Scientist: The target is a bacterial RelE/ParE family toxin from a type II toxin-antitoxin system, and the binder is an antibody Fv.

Target: MKQYRIDIAPEAGQEIEDIYLYIAEDSPDNAAGWYFVLHDKIQTLKDYPARCPLAFESSFYDYEIRNLIVGNYRVLFRIDGQIVQILHVKHGAQERKPF

Starting design: VH: QVQLVQSGAEVKKPGASVKVSCKAFGYTFIVYKIHWVRQAPGQGLEWVGWISPYYGITNYAQKFQGRVTMTRDTSISTAYMELSRLRSDDTAVYYCARERPYYDNLDIWGQGTMVTVSS VL: DIQMTQSPSSVSASVGDRVTIACRASESIRNYLNWYQQRPGKAPQLLIYAASNLQSGVPSRFSGSGSGTDFTLTINSLQPEDFATYYCQQSNTDSWTFGGGTKLEIK

This is the structural model for those sequences.
């Protein structure tokens, strides 16, 4: 079975860095731990990314947006051909509205 | 402050090896990839490869495959690049630089290490 | 490997001028294009990432544009400290490549 390529949108990259720095203010070790758990979970999307359920945000668009839960965070992504586009990383408590 | 500090200049003969070090300060070493980029005198920048300090995984430019080895010691936050079977056209300044996670760019650079290969 | 071609290879300009530097990729790199500034005797410094995003601490007179294969770096109102060599670099593939550089000389 052919694996998907993972693309990180600039907005998602910025959100990941912001979350990392926020956690690192209190604990650099916890920030590193969070980052590598997130990274490893995102890499699982190379296989069977459609296993992840549609996100509420998908209701605002003509295309499917799925989410992968990583701790208290949601990784929002789209499948486009053989590319998994990571669109956003949001805290689970954040309001679910159009991007 | 966030910085990368490299080992001092080296003079080598053709056929020898050189190992350049790059010590990280002010950030969590294992989270950022370390790239190596070289610059021959009067020339442009040439990418050599990277190492992921957490995973220990490397990726080398094809030109250097078989001659370069990148390693790290996470206990002292230090990355290394060793280049073997040196020849005169390996004379260059060798830089280490860190890659921001998921940004695919090099935001902090070391000061450079001059490696001179003379016959 | 993706080849990155910069033009011009050098340019002379006066303080206050607007300067544009071009970078062309041999195949589409989408927006995975970075710009670096290297002052004489110094290590390179990141200016722009993802084609158009200004790195923190970089003056707003610098801007980048383009996508696909054609990219530009623009310096508005050139200052004396902008005397440097500028490199584009693609990160779209596993094997990163730099452009040949553009040397900017201040008249």
């Amino acid at each position: 079975m052919k694996q998907y390529r993972i693309d990180i949108a600039p907005e998602a990259g910025q959100e990941i860095e912001d979350i990392y720095l926020y956690i690192a203010e209190d604990s650099p070790d916890n920030a590193a731990g969070w980052y590598f758990v997130l990274h490893d979970k995102i890499q699982t999307l190379k296989d069977y990314p459609a296993r992840c359920p549609l996100a509420f945000e998908s209701s605002f668009y003509d295309y499917e947006i799925r989410n992968l839960i990583v701790g208290n965070y949601r990784v929002l992504f789209r499948i486009d051909g053989q590319i998994v586009q990571i669109l956003h990383v949001k805290h689970g408590a954040q309001e679910r509205k159009p991007f | 402050q966030v910085q990368l500090v490299q080992s001092g200049a080296e003079v080598k003969k053709p056929g020898a090896s050189v190992k350049v070090s790059c010590k990280a300060f002010g950030y969590t070493f294992i989270v950022y990839k370390i790239h190596w980029v070289r610059q021959a005198p009067g020339q442009g920048l040439e990418w050599v490869g990277w190492i992921s300090p957490y995973y220990g995984i490397t990726n080398y430019a094809q030109k250097f495959q078989g001659r370069v080895t990148m390693t790290r010691d996470t206990s002292i936050s230090t990355a290394y690049m060793e280049l073997s079977r040196l020849r005169s056209d390996d004379t260059a300044v060798y830089y280490c630089a860190r890659e921001r996670p998921y940004y695919d760019n090099l935001d902090i650079w070391g000061q450079g290490t001059m490696v001179t290969v003379s016959s | 490997d993706i080849q990155m071609t910069q033009s011009p290879s050098s340019v002379s300009a006066s303080v206050g001028d607007r300067v544009t530097i071009a970078c062309r990729a041999s195949e589409s790199i989408r927006n995975y294009l970075n710009w670096y500034q290297q002052r004489p005797g110094k290590a390179p410094q990141l200016l722009i990432y993802a084609a158009s995003n200004l790195q923190s601490g970089v003056p707003s007179r610098f801007s980048g544009s383009g996508s696909g294969t054609d990219f530009t770096l623009t310096i508005n109102s050139l200052q004396p400290e902008d005397f440097a060599t500028y490199y584009c670099q693609q990160s779209n593939t596993d094997s990163w490549t730099f452009g040949g550089g553009t040397k900017l000389e201040i008249k």

How does the antibody sit?

Colleague: Numbering each chain sequentially, VH Val31 in CDR-H1 rests against a helical patch formed by target Tyr20, Ala32, Tyr35 and Phe36. VH Tyr54 and Tyr55 in CDR-H2 also meet that phenylalanine. From CDR-H3, VH Tyr102 lies against target Ile8, Ile16 and Tyr35, while VH Arg100 pairs with target Glu17. VL Arg30 reaches Asp7 on a target strand. All structures and binding effects here are computed, with no experimental test.

Scientist: What happens in a candidate with VH V31L and Y102V?

Colleague: The pair is predicted to impair binding. Leucine enlarges the side chain on the aromatic patch, while valine removes VH Tyr102's ring and the hydroxyl that hydrogen-bonds to target His39. No reliable pose emerges, and the two effects cannot be separated.

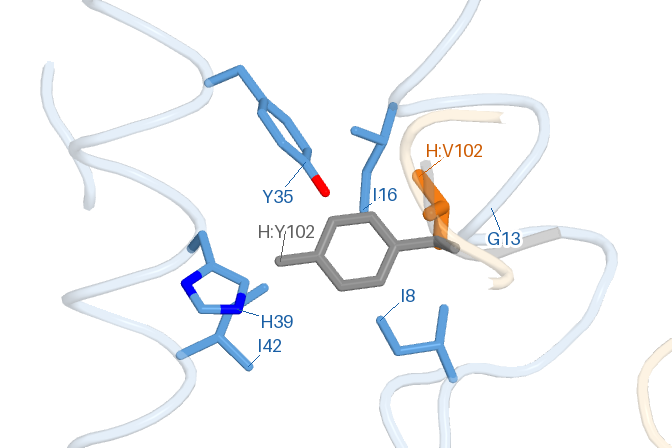
VH Y102V is shown with the old side chain gray, the new one orange, and target residues including Ile8, Ile16, Tyr35 and His39 blue. Only one of the repeated predictions is pictured each time, with dashes for its possible hydrogen bonds; the description keeps to bonds found in a majority of the models.

Scientist: And VH R100H with VL R30K?

Colleague: These are predicted to impair binding severely. VH Arg100 and VL Arg30 form salt bridges with target Glu17 and Asp7, respectively. Histidine is shorter and mostly neutral, and lysine keeps the charge with fewer hydrogen-bonding options. Weaker charge pairing is plausible, though the candidate's placement is uncertain.

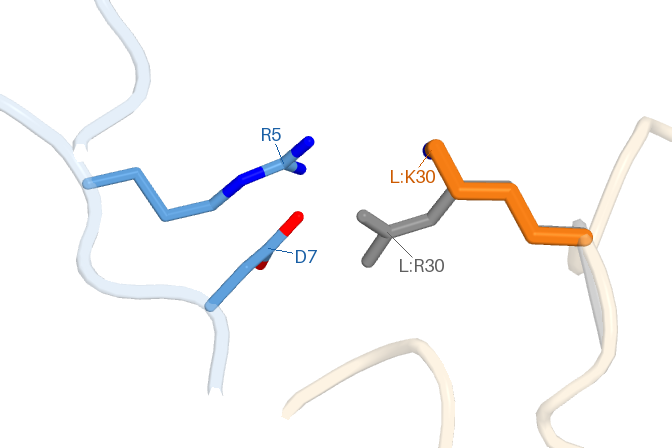
VL R30K is overlaid on the earlier pose beside target Arg5 and Asp7.

Scientist: How about VH Y32V with Y102R?

Colleague: Again, a large impairment of binding is predicted. VH Tyr32 has no consistent target contact, but VH Tyr102 occupies a largely hydrophobic site that may suit charged arginine poorly. Without a dependable pose, neither replacement can be singled out.

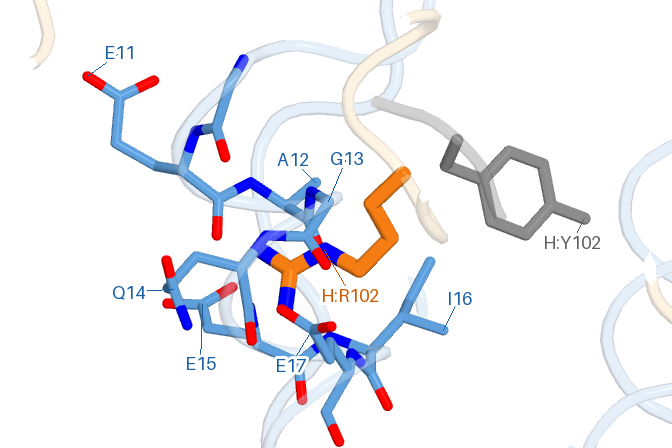
VH Y102R is overlaid on the earlier pose near target residues Pro10 through Glu17.

Scientist: What about VH T28I with VL N92Y?

Colleague: This candidate is predicted to improve binding greatly and becomes the working design. VH Thr28's hydrogen bond to target Tyr20 gives way to isoleucine packing against target Tyr20 and Pro28, whose rings suit a nonpolar neighbour. In CDR-L3, where VL Asn92 has no steady contact, tyrosine lies against target Arg5 and makes a backbone hydrogen bond with it.

VL Tyr32 also gains a hydrogen bond to target Asp7, while VH Tyr103 stops packing against target Gln14. Either replacement, or both, could account for the gain.

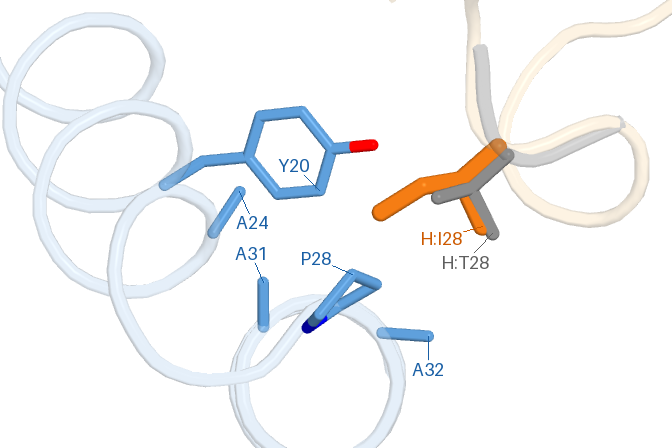
VH T28I appears with target Tyr20, Ala24 and Pro28.

Scientist: What does VH V31G do to that design?

Colleague: It is predicted to impair binding sharply. Valine touches target Tyr20, Ala32 and Tyr35, whereas glycine only grazes Tyr35, and the antibody sits differently. The patch probably needs a side chain to fill it, and glycine may also loosen the loop.

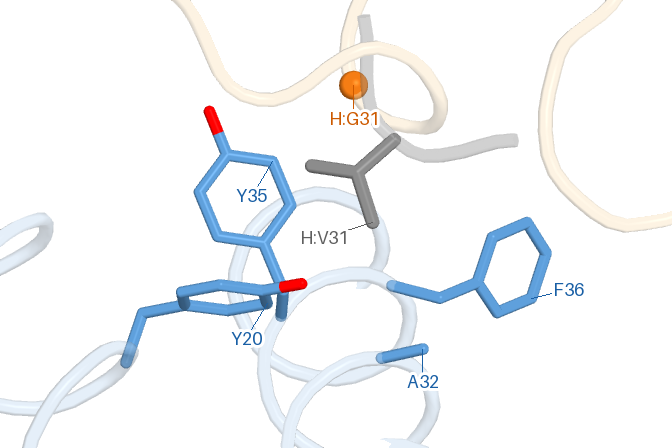
VH V31G is shown among target Tyr20, Ala32, Tyr35 and Phe36.

Scientist: And VH Y54F with VL Y92W?

Colleague: Predicted binding is heavily impaired. Phenylalanine keeps the ring that meets target Phe36 but drops the hydroxyl, and tryptophan enlarges the residue beside target Arg5. There is no trustworthy new pose, and the old contacts do not explain so large a loss.

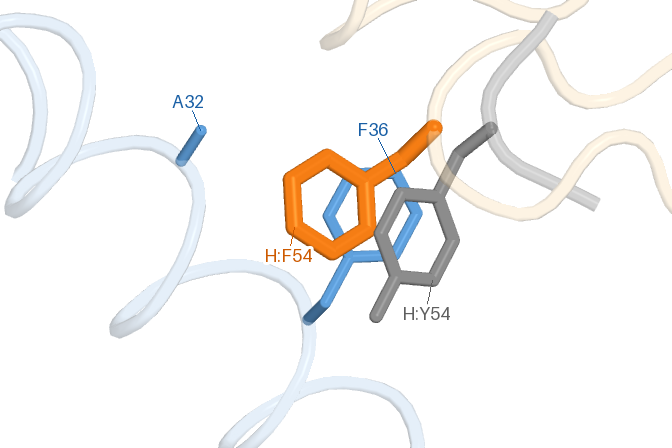
VH Y54F appears beside target Ala32 and Phe36.

Scientist: How does VH Y102W fare alone?

Colleague: It is predicted to leave binding about the same, so the working design keeps tyrosine. Both rings touch target Ile8, Ile16, Tyr35 and His39. Tryptophan adds target Ile42 but loses the hydrogen bond to His39. Those changes may offset each other, suggesting that this site accepts either large aromatic.

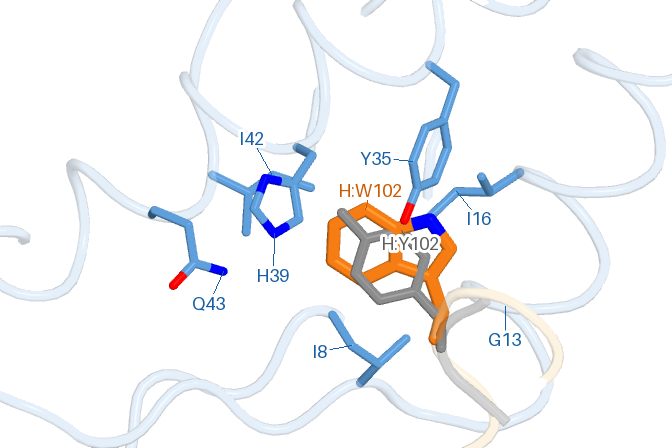
VH Y102W is shown with target Ile8, Ile16, Tyr35, His39 and Ile42.

Scientist: What about VH Y54S and Y55M?

Colleague: Together they are predicted to impair binding greatly. Both tyrosines lean on target Phe36, and VH Tyr55 hydrogen-bonds to target Asp40. Serine is much smaller, and methionine cannot donate that bond. Losing these interactions may be the cause, although the new arrangement is unresolved.

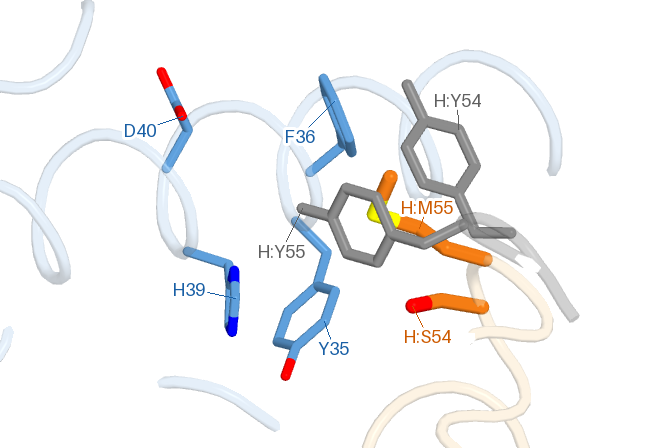
VH Y54S and Y55M appear near target Tyr35, Phe36, His39 and Asp40.

Scientist: And VH I28E with R100N?

Colleague: The prediction is severely impaired binding. Glutamate brings a charge to where isoleucine meets target Tyr20 and Pro28, and neutral asparagine cannot form arginine's salt bridge with target Glu17. Either could be costly, and no clear pose distinguishes them.

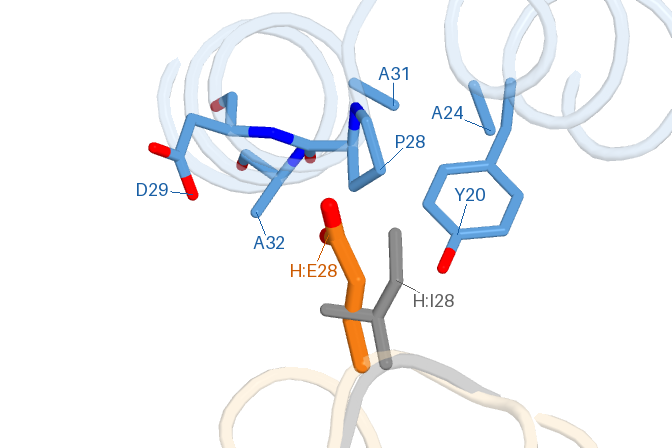
VH I28E is overlaid on the earlier pose near target Tyr20, Pro28 and Asp29.

Scientist: What does VL N53Y do?

Colleague: It is predicted to improve binding and joins the working design. The asparagine in CDR-L2 makes no lasting contact, while tyrosine rests against target Pro10 and hydrogen-bonds to target Glu11. Its longer reach probably helps, offering a ring to the proline and a polar group to the glutamate.

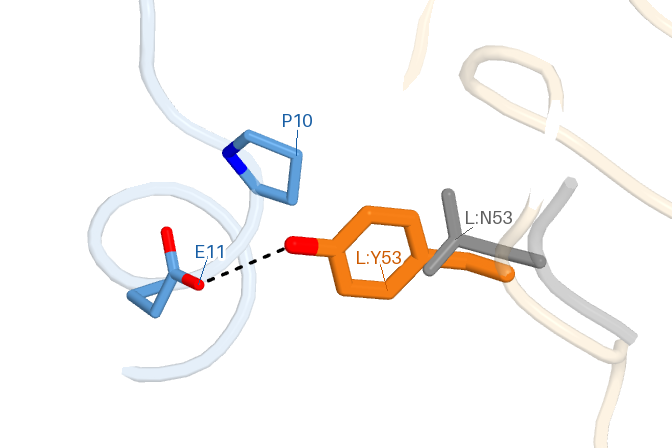
VL N53Y is shown beside target Pro10 and Glu11.

Scientist: How about VH I57D?

Colleague: Predicted binding is essentially unchanged, and isoleucine stays. Neither side chain consistently touches the target, which may explain the tolerance. VH Tyr55 loses its packing against target His39 at no evident cost.

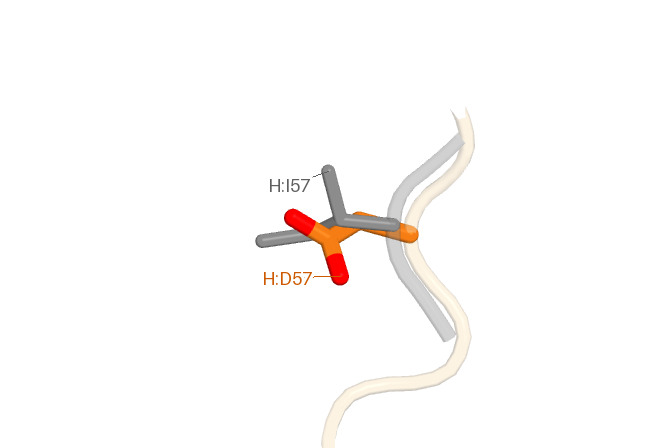
VH I57D is shown with no target residue close enough to draw.

Scientist: And VH Y54W with R100Y?

Colleague: This combination is predicted to impair binding substantially. Tryptophan adds bulk at the contact with target Phe36, and tyrosine removes the charge that pairs with target Glu17. Crowding and the lost salt bridge are both possible causes, but the pose is too uncertain to tell.

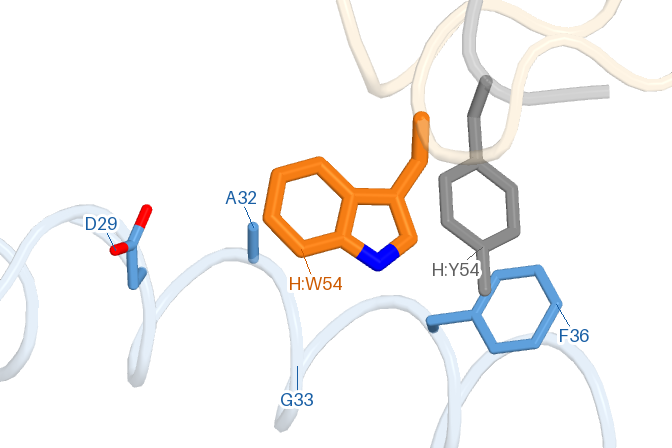
VH Y54W appears with target Asp29, Ala32, Gly33 and Phe36.

Scientist: What happens with VH I30T and V31L?

Colleague: They are predicted to impair binding. VH Ile30 packs against target Phe36, whereas the smaller, polar threonine only brushes target Tyr20 and Phe36. Leucine keeps valine's contacts with target Tyr20, Tyr35 and Phe36 but loses Ala32, and the antibody adopts another pose. The pair may fit the patch less well, without implicating leucine alone.

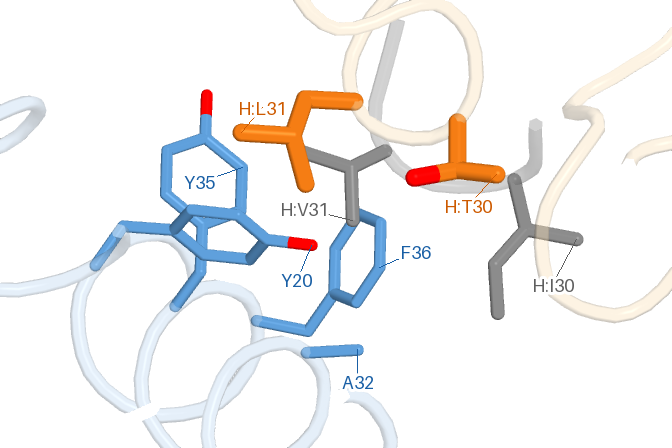
VH I30T and V31L are shown against target Tyr20, Ala32, Tyr35 and Phe36.

Scientist: And VH V31L with Y103L?

Colleague: This pair is predicted to improve binding, and both enter the working design. VH Leu31 keeps valine's contacts with target Tyr20, Ala32, Tyr35 and Phe36. VH Leu103 still touches target Gly13 but gives up tyrosine's packing against target Glu17 and its hydrogen bonds to Gln14 and Glu17.

Nearby, target Tyr20 gains a hydrogen bond from VH Tyr32 and packing from VH Pro101 while losing VH Ile28. VH Ile30 moves from target Phe36 to Ala32. This resettling may outweigh the lost bonds. Since V31L also appears in two poorer candidates, its partner replacement seems to matter, and neither leucine gets sole credit.

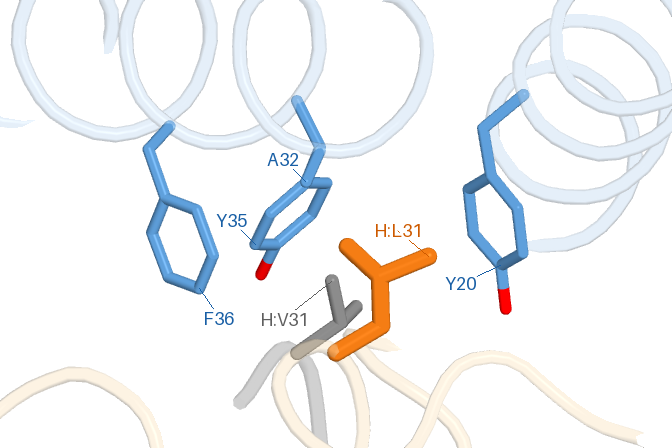
VH V31L appears among target Tyr20, Ala32, Tyr35 and Phe36.

Scientist: What about VH R100Y alone?

Colleague: That replacement is predicted to impair binding, so arginine stays. Its salt bridge to target Glu17 and hydrogen bond to target Gln14 give way to tyrosine packing against target Ile8. The pose shifts: VH Ile28 leaves target Pro28 for Glu17, Tyr20 and Leu21, and VH Ile30 and Leu31 lose target Ala32. The new packing apparently fails to compensate.

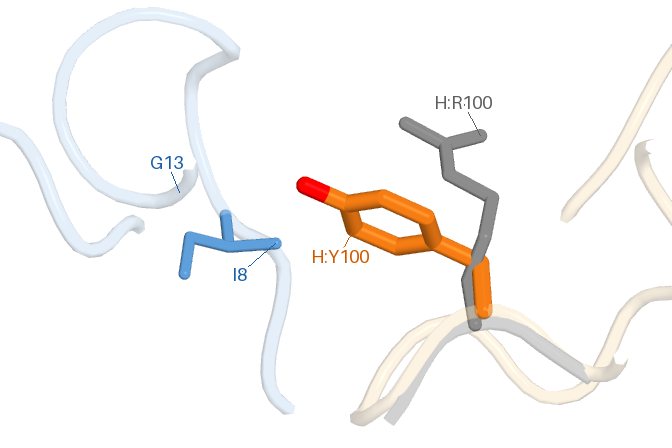
VH R100Y is shown near target Ile8 and Gly13, with the old binder overlaid on the new pose.

Scientist: Which design comes out best overall?

Colleague: The one carrying VH T28I, V31L and Y103L with VL N53Y and N92Y. Together these are predicted to improve binding greatly over the start, with a confidently modelled interface.

Its sequence: VH: QVQLVQSGAEVKKPGASVKVSCKAFGYIFILYKIHWVRQAPGQGLEWVGWISPYYGITNYAQKFQGRVTMTRDTSISTAYMELSRLRSDDTAVYYCARERPYLDNLDIWGQGTMVTVSS VL: DIQMTQSPSSVSASVGDRVTIACRASESIRNYLNWYQQRPGKAPQLLIYAASYLQSGVPSRFSGSGSGTDFTLTINSLQPEDFATYYCQQSYTDSWTFGGGTKLEIK

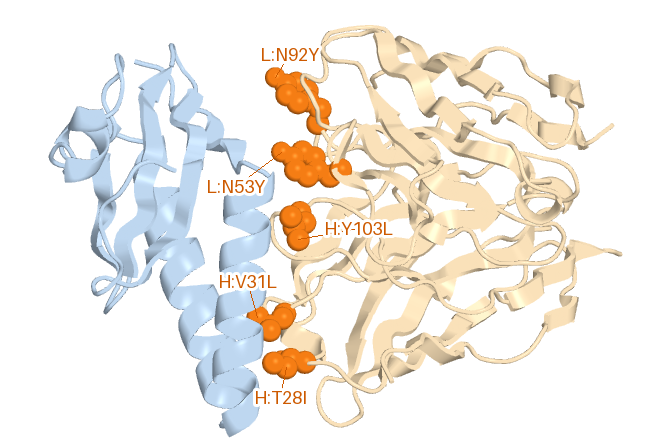
The whole final complex shows the target in pale blue, the binder in pale orange, and side chains that differ from the start as orange spheres.

Scientist: So what does this target want from a binder?

Colleague: The predictions favor nonpolar coverage of its helices: isoleucine at VH 28 against target Pro28, valine or leucine at VH 31 among target Tyr20, Ala32, Tyr35 and Phe36, and tyrosine or tryptophan at VH 102 beside target Ile8 and Ile16. They also favor keeping VH Tyr54 and Tyr55 against target Phe36.

Around that core, the preferred design pairs VH Arg100 with target Glu17 and VL Arg30 with target Asp7. VL Tyr53 extends the interface to target Pro10 and Glu11, and VL Tyr92 to target Arg5.

Single replacements argue against glycine at VH 31 and against trading VH Arg100 for tyrosine. Paired ones suggest, less firmly, avoiding charge at VH 28 or 102 and the loss of rings at VH 54, 55 or 102.